Mutating a nanobody against ribonuclease P protein component 1

The target was ribonuclease P protein component 1 from Nitrososphaerota: MKEVLKKTMITPKNILSHELIGLSATIITSPQPTILGLSGTIIFETKNMLTLRTSAGPKKISKISAEKMRVLLPSSACFIRGPSLIGRPEDRVARTH

The starting nanobody, numbered sequentially along its chain, was: EVQLVESGGGLVQPGGSLRLSCAASGFPVSTINMGWFRQAPGQEREFVALILAIDGIPGYEDSAKGRFTISRDNAKNTVYLQMNSLKPEDTGVYFCAALEYGPDNAGNKVYWGQGTQVTVSS

Folding the sequences together gives this model.
């Protein structure tokens, strides 16, 4: 039963259907060199975009351009592909609940 | 002034290894995100590897993972790319990059070295 209750916490297995606001993310792979390594807290999400609060100010990143991101979780880190996050946040989070 | 000087390229047979070096000046390599890119003839410059300033965690494009290792030596102010199990498709000019971020997306900037040629051919 505790394992079932733990699925309310964000994990690498449920991140694609979890709220992303407040998580730290770093762009690991992108065809756009100018956003590689960009790191910050996700403060806003739309269907196609993420906004990261970085030390250099807010940065708006296309989910498609963030081919691979490292996202920090409370006790781990995982890599996700930005294209897999395409969709309105409320629609994406509602899936598989 | 930011300067990046690559070295260590050369001709190698498939399956071989090379170690590229990027000597940096004008900033400590531990304070900025550093990366390696490659460009084959007629192709756009492609991402290869990244090392994050904040925690030294590396990132790799898919075909490099498991074969290439990015690292840095803060005492020598140098970033390395160890390339093992080289394939003909790894052929290209390899560029070191320092990644600077401005106050908005238009202000983001990549500082490039001159490049070092890597040729993998039997």
């Amino acid at each position: 039963m505790k394992e079932v209750l733990k699925k309310t916490m964000i994990t690498p297995k449920n991140i694609l259907s979890h709220e992303l606001i407040g998580l730290s993310a770093t762009i690991i792979t992108s065809p756009q060199p100018t956003i590689l390594g960009l790191s910050g807290t996700i403060i806003f999400e739309t269907k196609n975009m993420l906004t990261l609060r970085t030390s250099a100010g807010p940065k708006k990143i296309s989910k498609i351009s963030a081919e691979k991101m490292r996202v920090l979780l409370p006790s781990s880190a995982c890599f996700i592909r930005g294209p897999s996050l395409i969709g309105r946040p409320e629609d994406r989070v509602a899936r598989t609940h | 002034e930011v300067q990046l000087v690559e070295s260590g390229g050369g001709l190698v047979q498939p399956g071989g290894s090379l170690r590229l070096s990027c000597a940096a000046s004008g900033f400590p390599v531990s304070t900025i995100n550093m990366g390696w890119f490659r460009q084959a003839p007629g192709q756009e410059r492609e991402f290869v590897a990244l090392i994050l300033a904040i925690d030294g965690i590396p990132g790799y494009e898919d075909s490099a993972k498991g074969r290439f290792t990015i690292s840095r030596d803060n005492a020598k102010n140098t970033v390395y790319l160890q390339m093992n199990s080289l394939k003909p498709e790894d052929t290209g000019v390899y560029f070191c990059a320092a990644l600077e971020y401005g106050p908005d997306n238009a202000g983001n900037k990549v500082y490039w070295g001159q490049g070092t040629q890597v040729t993998v051919s039997s």

All structures here were computed rather than measured, so every effect on binding is a prediction too.

The first candidate carried D104R in the binder's CDR3 loop. The starting design, which served as the first template, could not be placed reliably on the target, so its contacts were unknown. Predicted affinity was lower with arginine. The new pose was also uncertain, leaving no structural explanation.

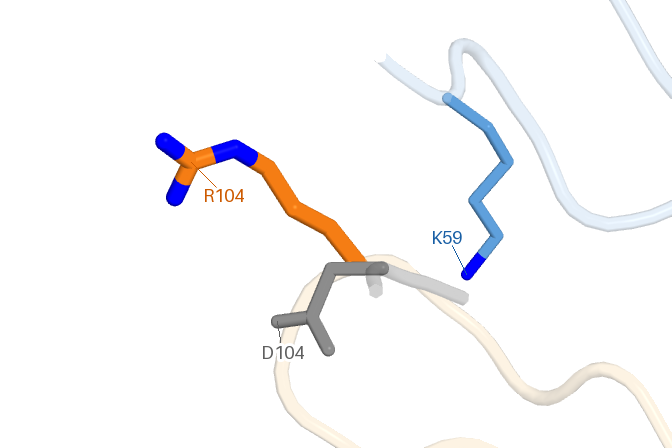
D104R near target K59, with the old side chain in gray, the new one in orange and the target in blue. Here and below, any dashes link polar atoms that lie close in one sampled model; the text follows the consensus of the predictions, so the two can differ.

The next candidate combined L52E in CDR2 with V110F in CDR3, adding a negative charge and an aromatic ring. It was expected to be a weaker binder. It had no dependable pose, and the two effects could not be separated.

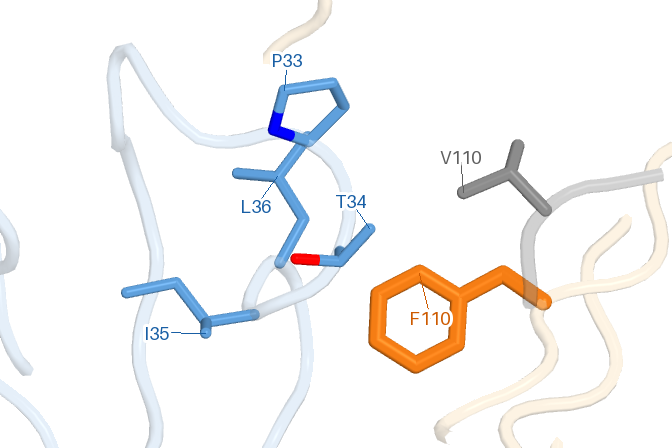
V110F with target P33, T34, I35 and L36.

D104L replaced the CDR3 aspartate with a hydrophobic side chain. This was predicted to be deleterious, and the binder's placement stayed unresolved.

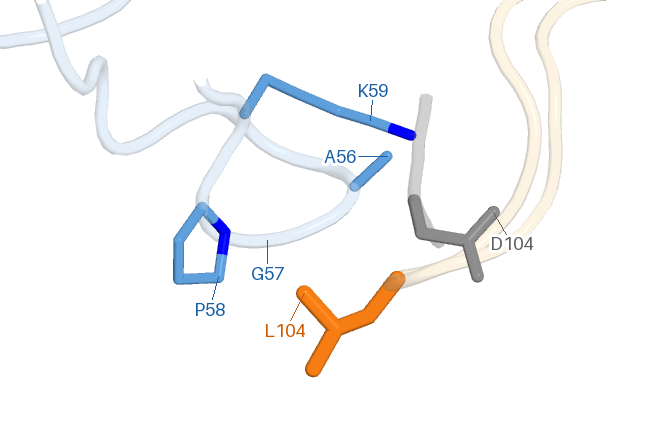
D104L with target A56, G57, P58 and K59.

G59L put leucine in place of a flexible CDR2 glycine. Predicted affinity fell, with no trustworthy contacts to show why.

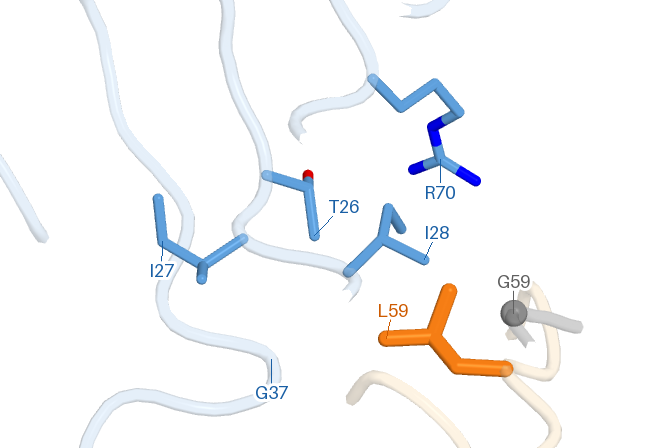
G59L with target T26, I27, I28, G37 and R70.

Another candidate paired L52R in CDR2 with N105T in CDR3. It was expected to bind more weakly, and its pose was uncertain. Neither charge at position 52 had been tried alone, so neither could be blamed.

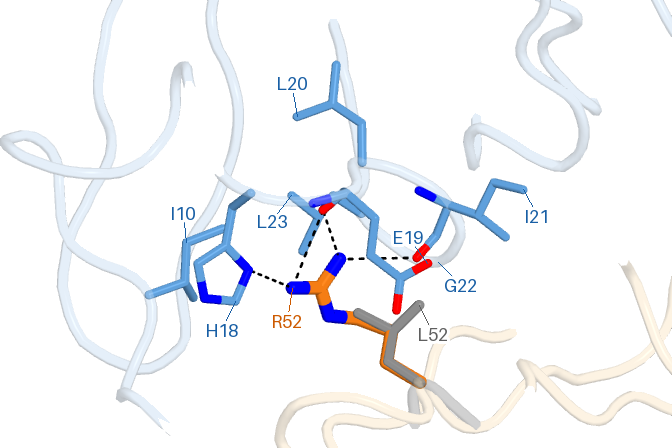
L52R near target I10 and H18 to L23, with the old binder laid onto the new pose.

In CDR1, N33H exchanged an amide for an imidazole ring. The mutation was predicted to be deleterious, again without a clear binding mode.

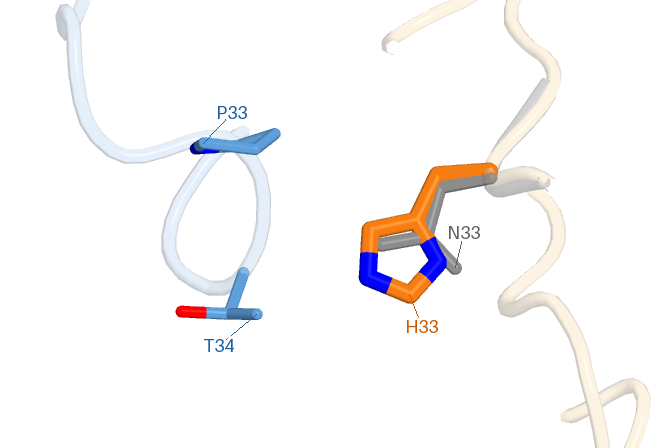
N33H near target P33 and T34, with the old binder superimposed on the new pose.

P103E swapped a rigid CDR3 proline for a flexible, acidic residue. Predicted affinity was lower, and the model was too uncertain to suggest a cause.

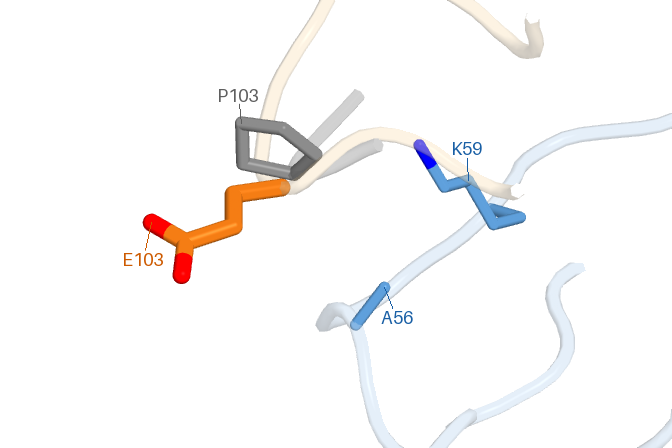
P103E with target A56 and K59.

D104W brought a large aromatic side chain to CDR3. Like the arginine and leucine versions, this candidate was expected to be a weaker binder and lacked a settled pose.

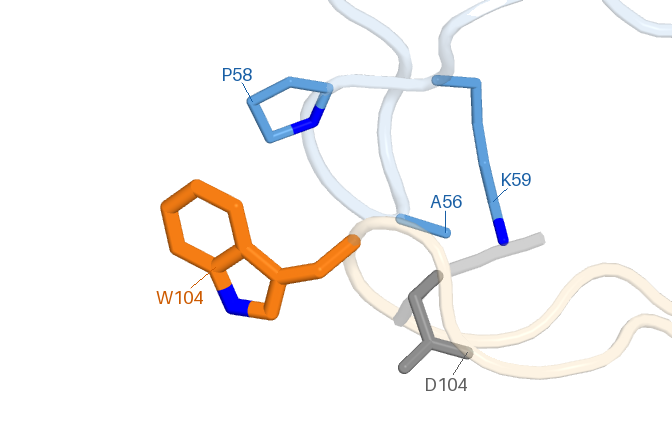
D104W with target A56, P58 and K59.

G102F added a phenyl ring where CDR3 had a glycine. It was predicted to be deleterious and gave no reliable contacts. The starting design remained the template.

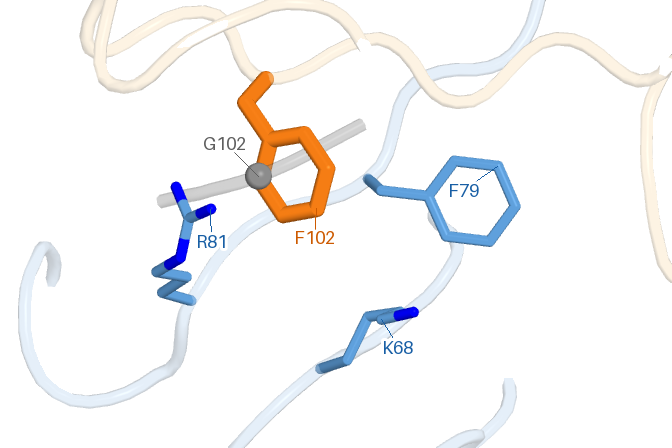
G102F near target K68, F79 and R81, with the old binder laid onto the new pose.

Y101L replaced a CDR3 tyrosine with a smaller, aliphatic side chain. Predicted affinity was far higher, and this candidate became the template. The binder now had a well-defined pose, with L101 resting against target A56. A compact hydrophobic residue probably suited the space beside that alanine better than a bulky ring, allowing the loop to settle.

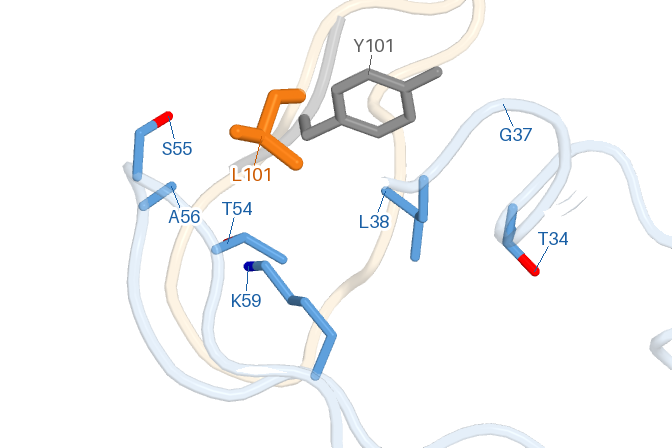
Y101L with target residues including L38, A56 and K59.

N108W changed a CDR3 asparagine that hydrogen-bonded to the backbone of target P33, T34 and L36. It also lay against T34 and shared a main-chain hydrogen bond with it. The candidate was expected to be a much weaker binder. It could no longer be placed reliably, probably because tryptophan cannot reproduce the way a small amide both donates and accepts hydrogen bonds along an exposed backbone.

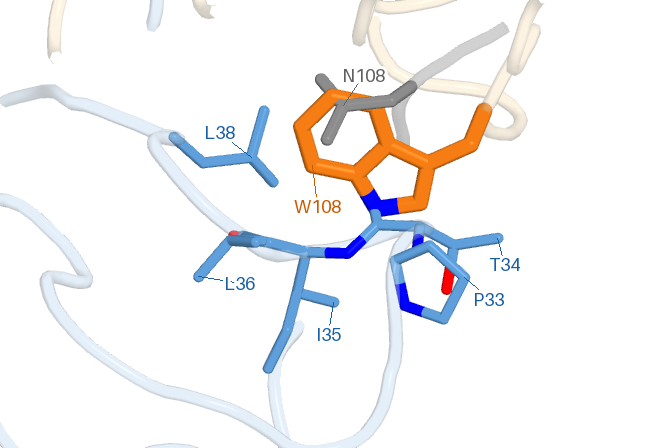
N108W near target P33 to L36 and L38, with the variant laid onto the earlier design's pose.

D104R was then tried on the template containing L101, where D104 only grazed target A56, G57, P58 and K59. It was predicted to be beneficial and was carried forward. R104 packed against target P58 and formed a main-chain hydrogen bond with A56. No salt bridge appeared, so the gain may have come from the long side chain's packing and a better-seated backbone. The same mutation had lowered predicted affinity in the starting design, suggesting that it helped only once the loop was in position.

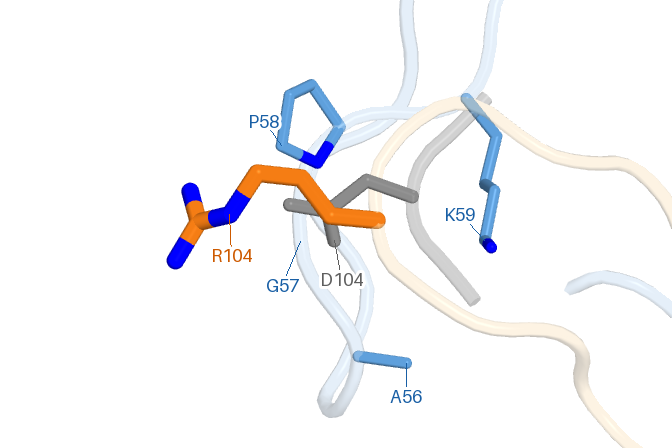
D104R with target A56, G57, P58 and K59.

P58Y altered the binder's own P58, a CDR2 residue in faint contact with target I28. It was predicted to be neutral and was not kept. The tyrosine likewise only brushed I28. Elsewhere, binder L52 lost its packing against target T26, and binder D55 its salt bridge to target R70, hinting that neither contact was decisive.

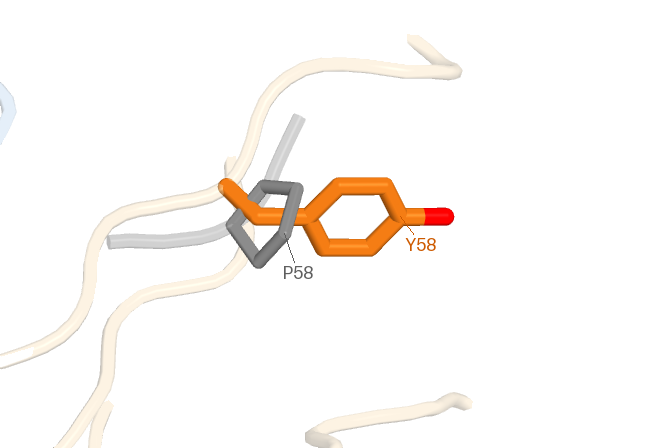
P58Y in the binder, with no target residue close enough to be drawn.

The next candidate combined I57D and N108T. Binder I57, in CDR2, lightly touched target R70, while N108 held the backbone of target P33, T34 and L36. Predicted affinity was far lower, and the pose became uncertain. Threonine may have been too short to replace the asparagine's hydrogen bonds, which would agree with N108W in pointing to a need for the amide. However, the new charge at position 57 could also have contributed.

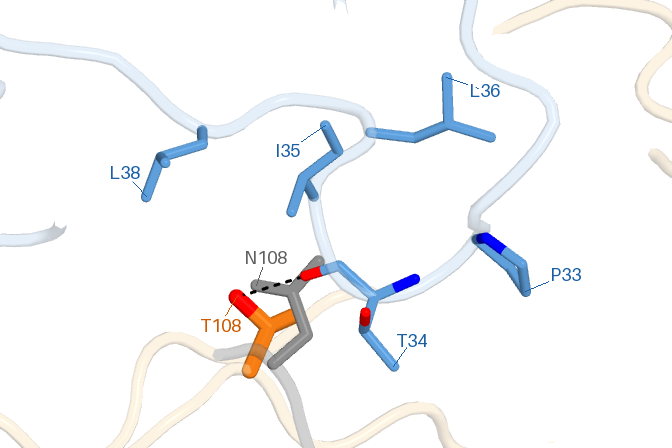
N108T with target P33, T34, I35, L36 and L38.

I54S and I57Y came together in CDR2, where I54 had no consistent target contact and I57 just reached target R70. This candidate was expected to be a stronger binder and became the template. S54 made no lasting contact either, but Y57 packed against I28, R70 and F79 on the target's strands. A broad ring suits such a patch, since it can lie against hydrophobic groups and arginine alike. That made Y57 the likelier source of the gain, although neither mutation was tested alone.

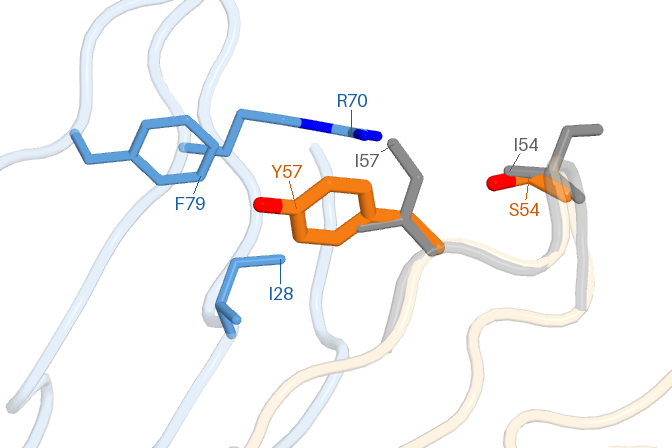
I57Y and I54S with target I28, R70 and F79.

G107I placed a branched side chain at a CDR3 glycine that skimmed target T34. It was predicted to be strongly deleterious. Binder I107 and V110 now both packed against T34, and N108 gained a hydrogen bond to target K59. But N108 lost its bond to the backbone of target P33 and its main-chain bond with T34, while binder L99 came away from P33. The added bulk, or the loss of glycine's flexibility, apparently shifted the loop and traded valuable contacts for poorer ones.

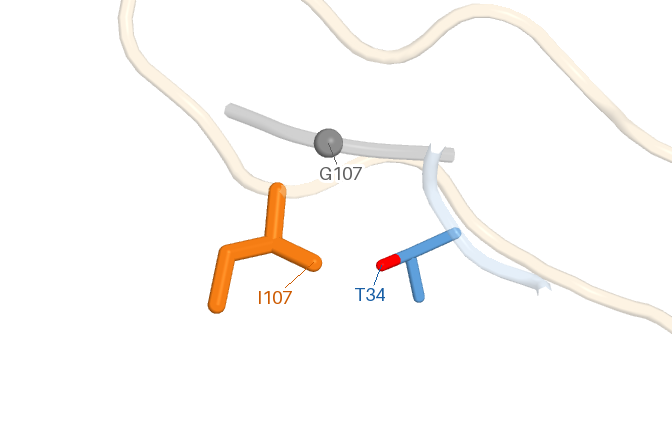
G107I with target T34.

L101I moved the branch point of the side chain that rested on target A56. Predicted affinity was about the same, and the template kept leucine. I101 contacted target L38 and K59 as well as A56, so the site seemed to accept either aliphatic shape without rewarding the extra contacts.

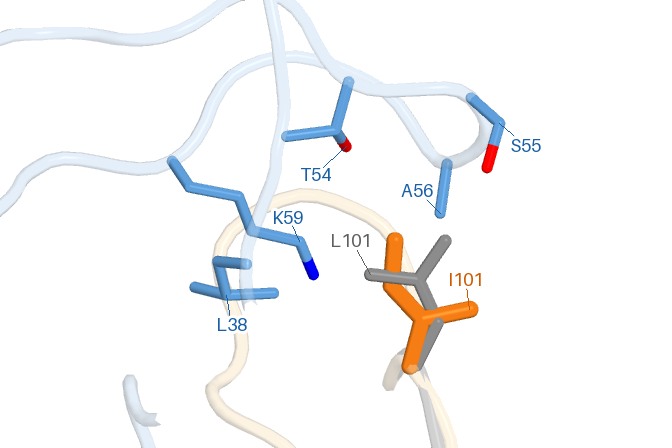
L101I with target L38, T54, S55, A56 and K59.

L101F gave that same position, beside target A56, an aromatic ring. The candidate was expected to be a far weaker binder. F101 leaned on target L38 instead, and the main-chain hydrogen bonds from binder R104 to target A56 and from binder N105 to target P58 disappeared. Together with the original tyrosine, this suggested that a ring here was too bulky to let CDR3 lie along the target's backbone.

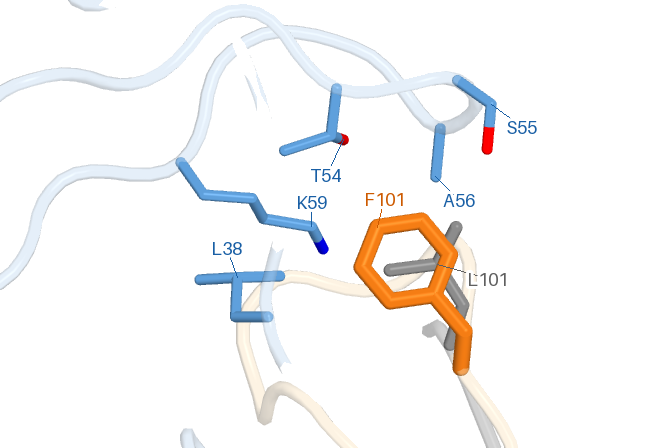
L101F with target L38, T54, S55, A56 and K59.

I32N put a polar residue at a CDR1 position with no stable target contact. It was predicted to be neutral and was not adopted. N32 did not engage the target either. Binder L99 lost its packing against target P33, evidently at little cost.

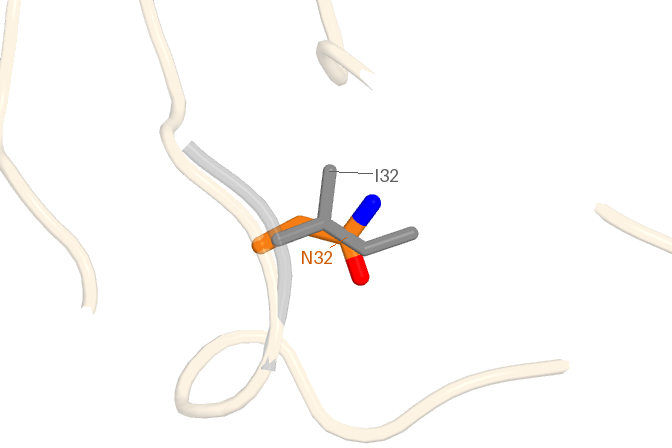
I32N in the binder, with no target residue near enough to be shown.

The best design overall carried I54S, I57Y, Y101L and D104R. Its interface was modelled with confidence, and its predicted affinity was far higher than that of the starting design. Its sequence was: EVQLVESGGGLVQPGGSLRLSCAASGFPVSTINMGWFRQAPGQEREFVALILASDGYPGYEDSAKGRFTISRDNAKNTVYLQMNSLKPEDTGVYFCAALELGPRNAGNKVYWGQGTQVTVSS

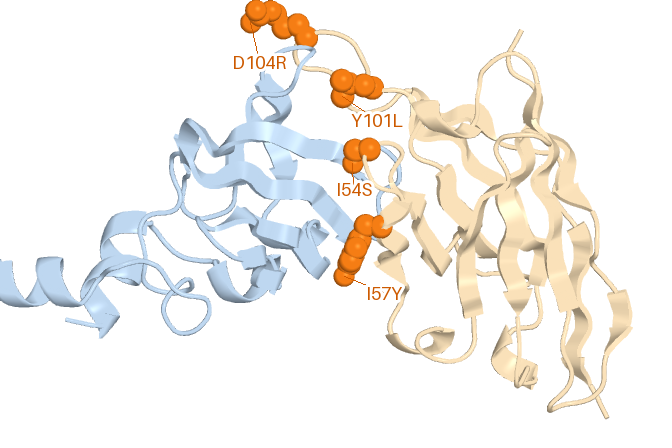
The final complex, with the target in pale blue, the binder in pale orange and the side chains that differ from the start as orange spheres.

Against this target, the predictions favored a CDR3 that fitted closely against exposed backbone. That meant leucine or isoleucine at binder position 101 beside target A56, glycine at 107, and asparagine at 108 to hydrogen-bond with the target loop from P33 to L36. With L101 in place, arginine was preferred to aspartate at 104, where it lay against target P58. Main-chain atoms did much of the remaining work, with binder R104 and N105 bonding to target A56 and P58, and binder G102, P103 and A106 to target K59.

Around that loop, the favored design relied largely on hydrophobic packing. Binder Y57, introduced alongside S54, covered target I28, R70 and F79. Binder F37, F47, L50, L99, V110 and W112 gathered around target P33 and L36, and binder N33 hydrogen-bonded to the backbone of target G37, though none of these was varied in a well-defined pose. The predictions argued against aromatic rings at 101, bulk at 107 and replacing the asparagine at 108, and they did not reward new contacts that came at the expense of CDR3's hydrogen bonds to the target's backbone.